Engineer: A lysine stands out on a strand of the target, the Tir chaperone family protein CesT from Burkholderiales, with an 86-residue minibinder lying alongside it.

Target: MGTQKFASVLKEFSQLVGFEEFDALAKGAKLKIDDYVVSFIPGAGDDEDNLRVYVDLGPLVGDAAEGLRTLMELNFMLSAAGRLVVCTHPTTHNVFLIFRYALDQNASGQALLDTTLRSISELGYEVQTLAA

Starting binder: DENMTIEQLIREIRRLIRMILETLEEMEENAGKENGVRPDPDDPDNSDDPEMGTYEVYAKSRLRYRLAALLARLARVTAALRRKLQ

Modelled complex:
């Protein structure tokens, strides 16, 4: 199980952003960056060498059918990378971006921060404007 | 972008330029600001349990990534407009 690497990466991440309750982040505390809510979940079983980043991007704006079609098409294009899923939450119907971050020898809190912020900046804006 | 009309593309370019300028202004205003986290003032949840909380984050690099993404989209929309004008 990659629990020790998960904890160390999140501790480094917490220190970089100034979050003093780093155990809480590992247990599901949420970070709001702009209007996006981010949480980190450790992988389990066959996925234990990864952590998953859940980004709540909020509701689709505009026509739901057109927005969902666009999300499915975006998901098809993202499938080439194999690391990202765009979907809707079954209860809130909010759009989520879910990606895995490998907990390998190159993993760090800085790299996790950079990847998370890059993903939010590149995809969050695009998803929010798709239905407009 | 290929499904947008010329008028829609022009509006999107104008919108993107405005957002880029706003991002540059925010970068200038926050040039000396350190990374930080605070309890989300909009979260009605009890902040005494940190595991249940939502926390607002400022990270210095966020604005850099936002600017890069806006510039990339501006380039794509401009290219789409150029193709429709041919």
């Amino acid at each position: 199980m990659g629990t020790q690497k998960f904890a160390s990466v999140l501790k480094e991440f917490s220190q970089l952003v100034g979050f003093e309750e780093f155990d809480a982040l590992a247990k599901g505390a949420k970070l709001k960056i702009d209007d996006y809510v981010v949480s980190f979940i450790p992988g389990a079983g066959d996925d234990e060498d990864n952590l998953r980043v859940y980004v709540d991007l909020g509701p689709l704006v505009g026509d739901a059918a057109e927005g969902l079609r666009t999300l499915m098409e975006l998901n098809f294009m993202l499938s080439a990378a194999g690391r990202l899923v765009v979907c809707t939450h079954p209860t809130t119907h909010n759009v989520f971006l879910i990606f895995r971050y490998a907990l390998d020898q190159n993993a760090s809190g800085q790299a996790l921060l950079d990847t998370t912020l890059r993903s939010i900046s590149e995809l969050g804006y695009e998803v929010q404007t798709l239905a407009a | 972008d290929e499904n947008m009309t010329i008028e829609q593309l022009i509006r999107e370019i104008r919108r993107l330029i405005r957002m880029i300028l706003e991002t540059l202004e925010e970068m200038e205003e926050n040039a000396g600001k350190e990374n930080g986290v605070r309890p989300d003032p909009d979260d009605p949840d009890n902040s005494d349990d940190p595991e249940m909380g939502t926390y607002e984050v400022y990270a210095k690099s966020r604005l850099r990534y936002r600017l890069a993404a806006l510039l990339a989209r501006l380039a794509r929309v401009t290219a789409a407009l150029r193709r429709k004008l041919q």

Analyst: That is target K32, whose backbone pairs with the binder's second strand while its side chain forms salt bridges with binder D40 and D42. The binder's helices meet the target helix bearing L117, S121 and Y125. Every structure and outcome here comes from computation, with no assay behind it.

Engineer: With the starting binder as the reference, what does E51Q+S61T do, in a loop and the second helix?

Analyst: It comes out far behind in the prediction, with no reliable pose. Binder E51 has a salt bridge to target K27 that neutral glutamine cannot form, while S61 only grazes target D114 and L117. Neither substitution can be blamed separately.

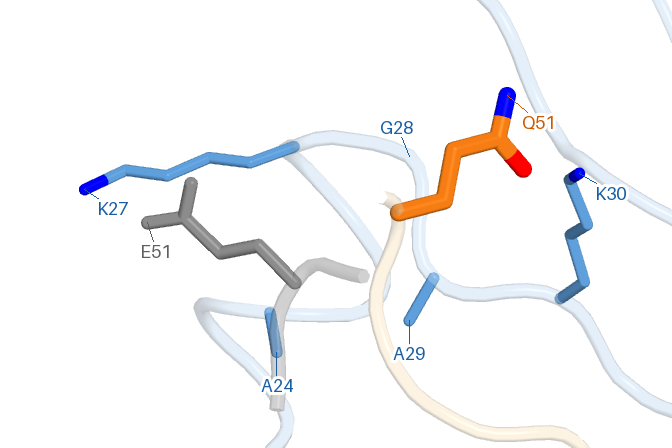
E51Q overlaid on the earlier pose near target A24 and K27, with the old side chain gray, the new orange and target residues blue. The close-ups each come from a single predicted structure, whose polar contacts are dashed; a bond that most other predictions lack is treated as absent in the text.

Engineer: And R66H+A69L, both in the second helix?

Analyst: Computed binding drops sharply, and the binder's placement becomes uncertain. In the reference, R66 forms a salt bridge with target D34, and A69 sits against target S121 and E122. Leucine may crowd that spot, though histidine could also be responsible.

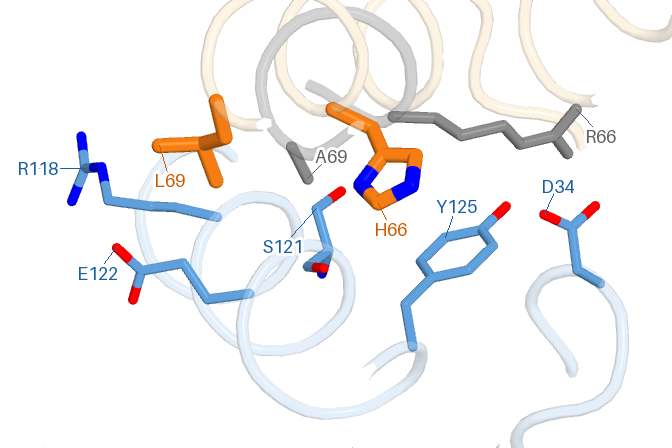
R66H+A69L beside target D34, S121 and E122.

Engineer: What about A59V, in the loop before that helix?

Analyst: The modelled interaction gets stronger, making this mutant the reference. Alanine just brushes target L117, whereas valine nestles against V17 and I33, probably filling a hydrophobic gap. Binder E51 and R62 also gain hydrogen bonds to target A29 and S121, although binder R73 loses its salt bridge to E126.

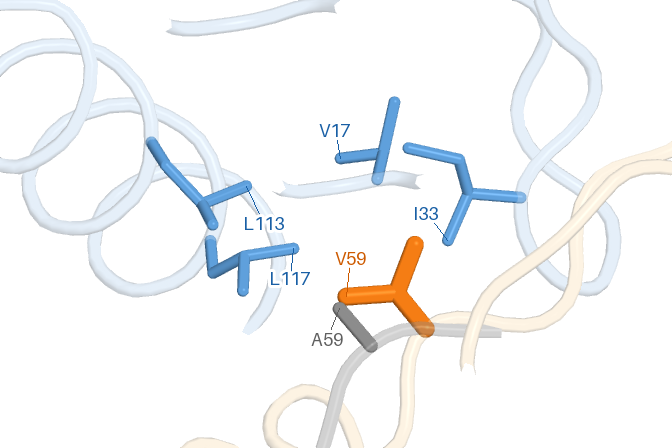
A59V among target V17, I33, L113 and L117.

Engineer: How does Y55W+R66S fare, spanning the second strand and helix?

Analyst: It underperforms heavily in silico, without a dependable pose. Binder Y55 rests on target F19 and A29, where tryptophan may be too bulky, but serine also gives up the salt bridge to target D34.

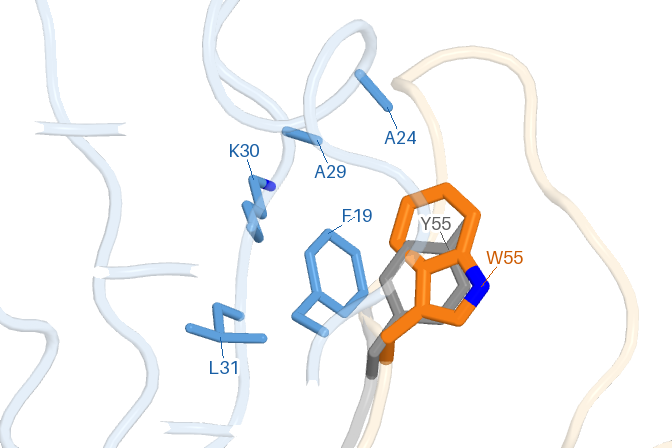
Y55W near target F19, A29 and K30.

Engineer: And Y55F alone?

Analyst: The prediction is about level, so the reference stays. Phenylalanine keeps that packing and the backbone hydrogen bonds to target K30 and K32, suggesting the hydroxyl is dispensable.

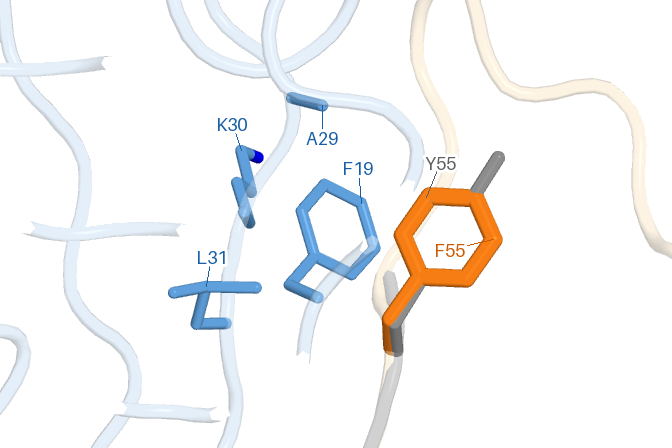
Y55F beside target F19, A29 and K30.

Engineer: What happens with E12M+Y55K, which includes the first helix?

Analyst: Computed binding hardly moves. Methionine trades a hydrogen bond to target Y125 for packing against it. Lysine still touches target F19 and pairs with K32 through its backbone, but loses A29 and K30. New contacts, including binder T54 and E56 against K32, may compensate.

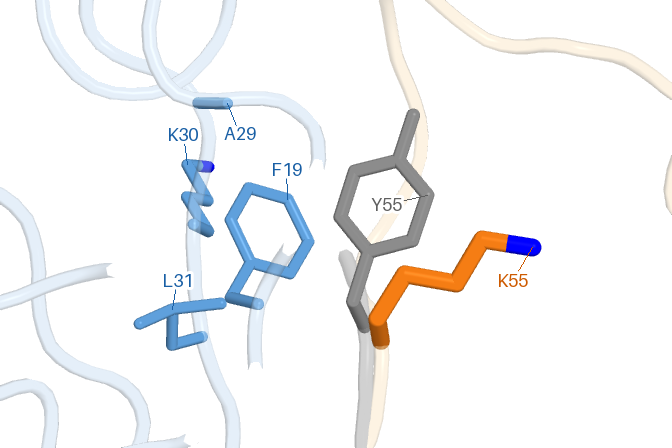
Y55K near target F19, A29 and K30.

Engineer: What does G36L do in the first strand?

Analyst: The modelled interaction weakens. Glycine makes a backbone hydrogen bond with target V17, whereas leucine only skims that residue. A side chain here probably hinders the close approach of the backbones.

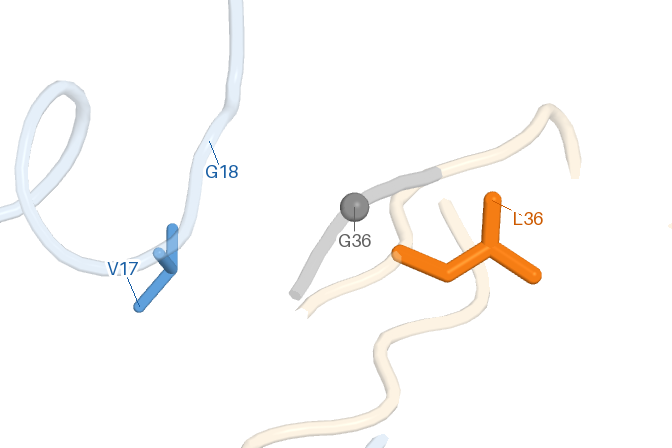
G36L next to target V17 and G18.

Engineer: And G53Q, just before the second strand?

Analyst: It comes out behind in the prediction. The backbone bond to target K30 survives, but binder G36 loses its bond to V17, and binder R15 stops packing against Y125. Local contacts don't explain this; the loop may need glycine's flexibility.

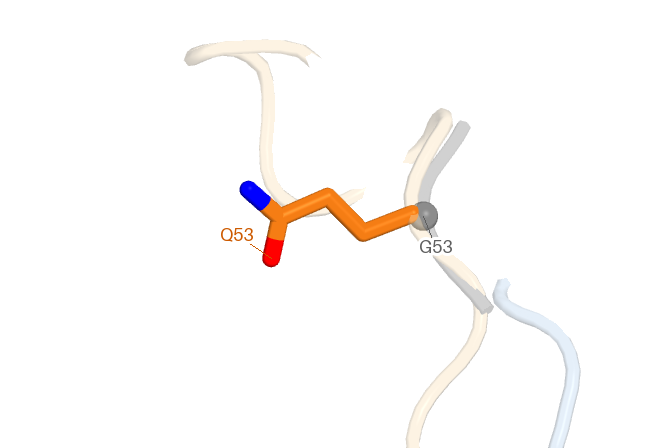
G53Q, with no target residue close enough to draw.

Engineer: What about E56T+V59A, in the second strand and the following loop?

Analyst: Computed binding falls steeply, leaving no trustworthy pose. Binder E56 has only a glancing contact with target K32, and alanine removes the valine lying against V17 and I33. Yet the starting binder docks with A59, so threonine probably contributes.

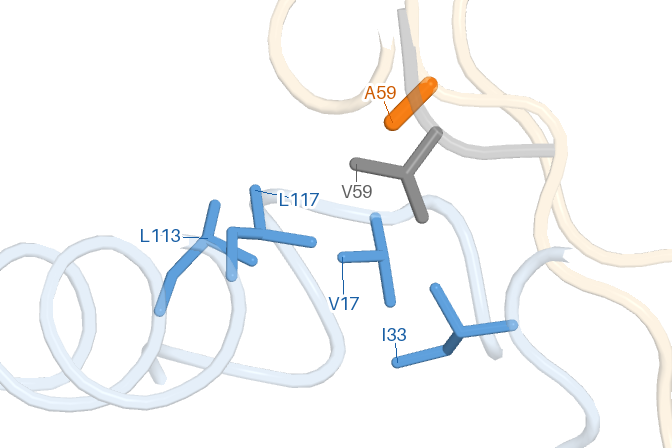
V59A among target V17, I33, L113 and L117.

Engineer: How about R82I, far along the second helix?

Analyst: It performs much like the reference in silico. Neither side chain makes lasting contact with the target, which probably explains the indifference.

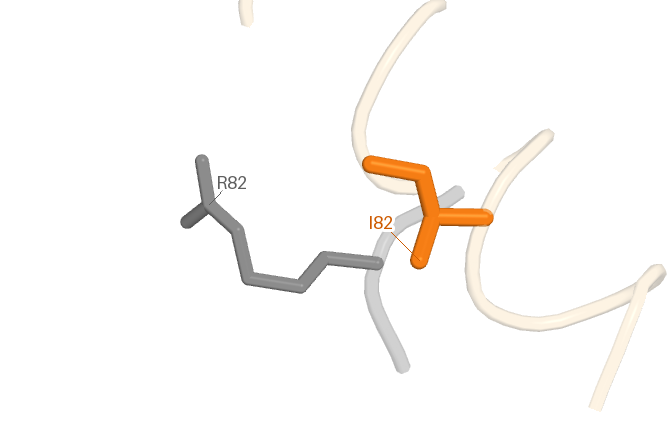
R82I, with no target residue within drawing range.

Engineer: And R15S+R66E, one in each helix?

Analyst: The modelled interaction is essentially unchanged. Serine gives up the hydrogen bond and packing with target Y125. Glutamate loses the salt bridge to target D34 but keeps the backbone bond to S121. Neither arginine seems essential, so losing that bridge is a poor explanation for the earlier collapses.

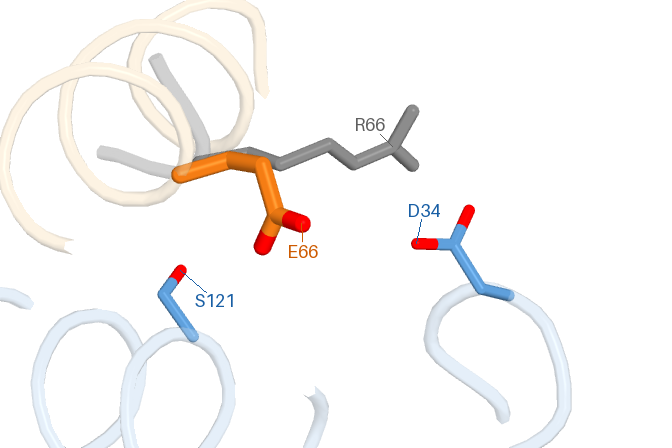
R66E near target D34 and S121.

Engineer: What does R66Y+A69R give?

Analyst: Computed binding goes down. Tyrosine loses the bridge to target D34, while R69 stays against S121 and E122 and adds a salt bridge to E126. Binder R62 loses its hydrogen bond to S121. Extra bulk may disturb how the helices meet, though the substitutions can't be separated.

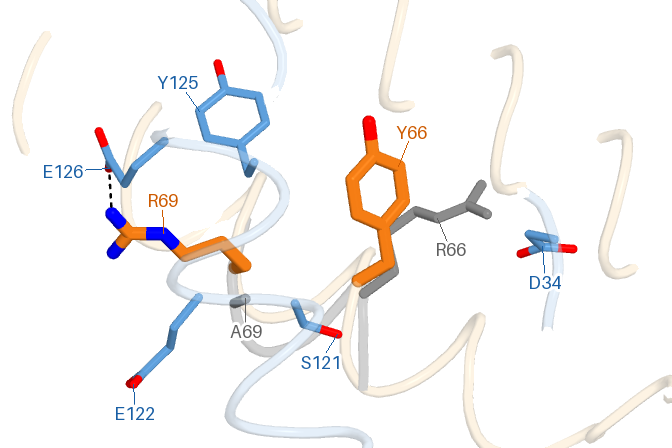
R66Y+A69R facing target D34, S121, E122 and E126.

Engineer: And V37A+E51A, in the first strand and the loop beyond it?

Analyst: This mutant comes out ahead in the prediction and becomes the reference. A37 still touches target F19. A51 loses target A24 but keeps K27 and the backbone bond to A29, and binder P50 regains target E21. The glutamate's salt bridge is already absent in the previous reference, so smaller side chains may simply settle better. Credit belongs to the pair.

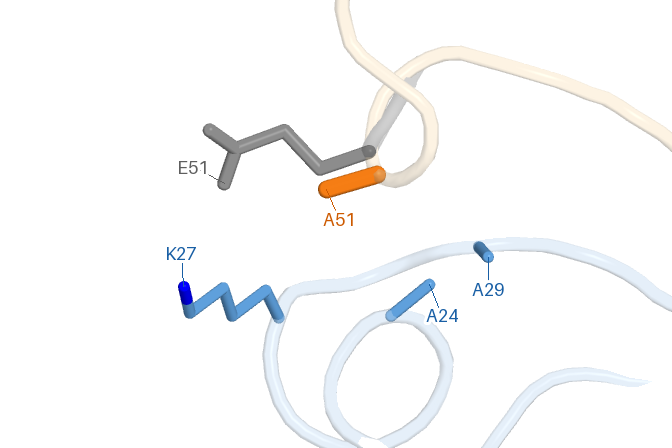
E51A beside target A24, K27 and A29.

Engineer: What about N35P+G36T, at the entrance to the first strand?

Analyst: It underperforms in silico. Proline stays against target V17 but cannot donate a hydrogen bond as asparagine does to the L16 backbone. Threonine, like leucine earlier, loses glycine's backbone bond to V17.

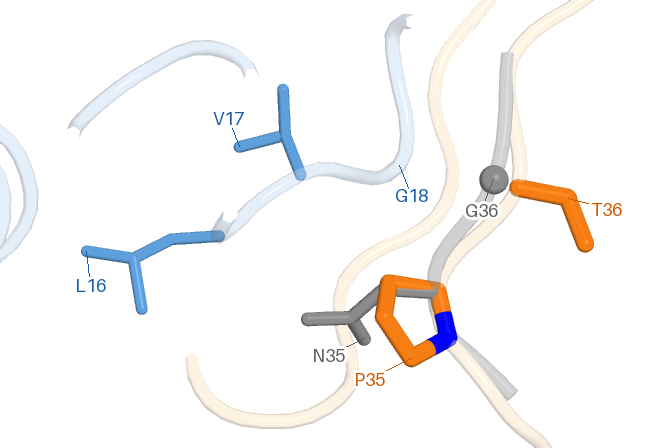
N35P+G36T alongside target L16, V17 and G18.

Engineer: And N35P+E56V?

Analyst: The modelled interaction gets weaker. Valine lies against target K32, which glutamate hardly reaches, but proline again forfeits the bond to target L16, plausibly the greater effect.

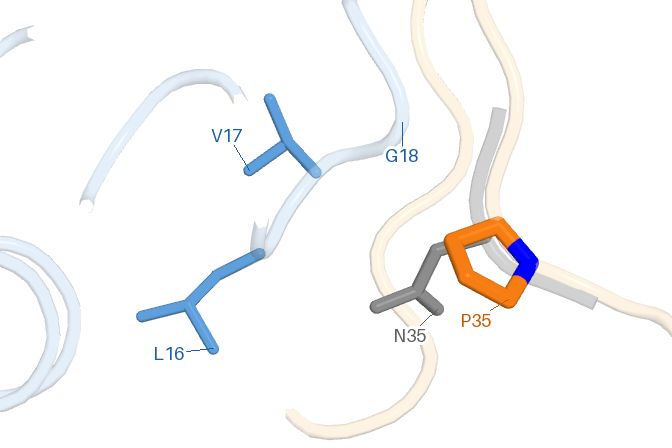
N35P near target L16, V17 and G18.

Engineer: How does D1S+E56V fare, with one substitution at the binder's amino terminus?

Analyst: Computed binding goes up, and this becomes the reference. Position 1 has no persistent target contact before or after. V56 rests against target K32, although binder D42 loses its salt bridge there. Valine suits strands and can pack along lysine's hydrocarbon stem, so it is the likelier contributor, which also casts suspicion on proline in the previous mutant.

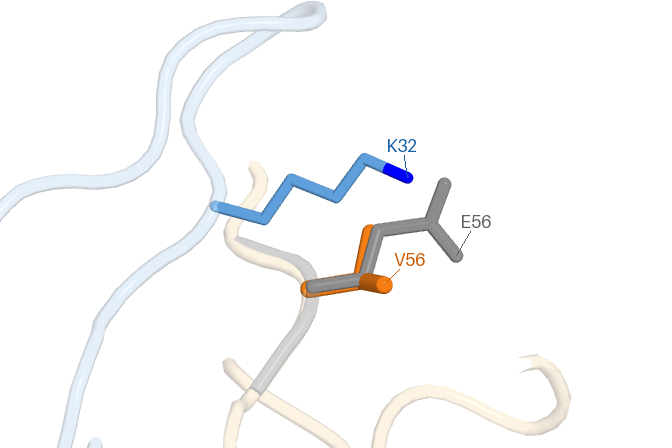
E56V against target K32.

Engineer: And N35P+G53R?

Analyst: It falls far behind in the prediction. Proline again loses the bond to target L16, while arginine keeps the backbone bond to K30. The contacts don't account for so large a drop, but arginine may stiffen the loop or be repelled by the target's lysines.

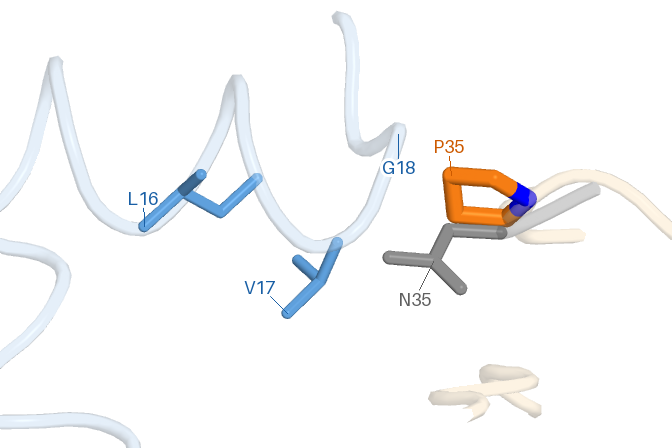
N35P beside target L16, V17 and G18.

Engineer: Which design is best overall?

Analyst: The one carrying D1S+V37A+E51A+E56V+A59V, which has a confidently modelled interface and comes out far ahead of the start in the prediction.

Final binder: SENMTIEQLIREIRRLIRMILETLEEMEENAGKENGARPDPDDPDNSDDPAMGTYVVYVKSRLRYRLAALLARLARVTAALRRKLQ

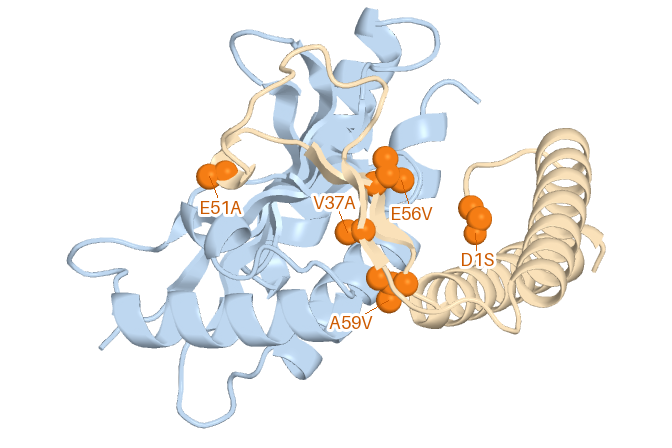
The final complex, with the target pale blue, the binder pale orange and side chains that differ from the start as orange spheres.

Engineer: So what does this target want from a binder?

Analyst: The predictions favor backbone pairing supported by compact hydrophobic side chains. Binder residues 51, 53, 55 and 57 hydrogen-bond along target A29, K30 and K32, while N35 and G36 hold the backbone of L16 and V17. Valine at 59, against target V17, is the one gain traced to a single substitution. Valine at 56 and alanines at 37 and 51 are favored within their pairs. Tyrosine or phenylalanine suits position 55 against target F19, and lysine is tolerated alongside E12M.

In the final model, binder D40 forms a salt bridge with target K32, R62 forms one with D34, Y65 lies across D114, L117 and R118, and M19 touches Y125, though none of these is varied here. The arginines at 15 and 66 appear replaceable.

The predictions argue against replacing the glycines at 36 and 53. They also disfavor proline at 35, tryptophan at 55 and large side chains at 69, although each of those appears only alongside another substitution.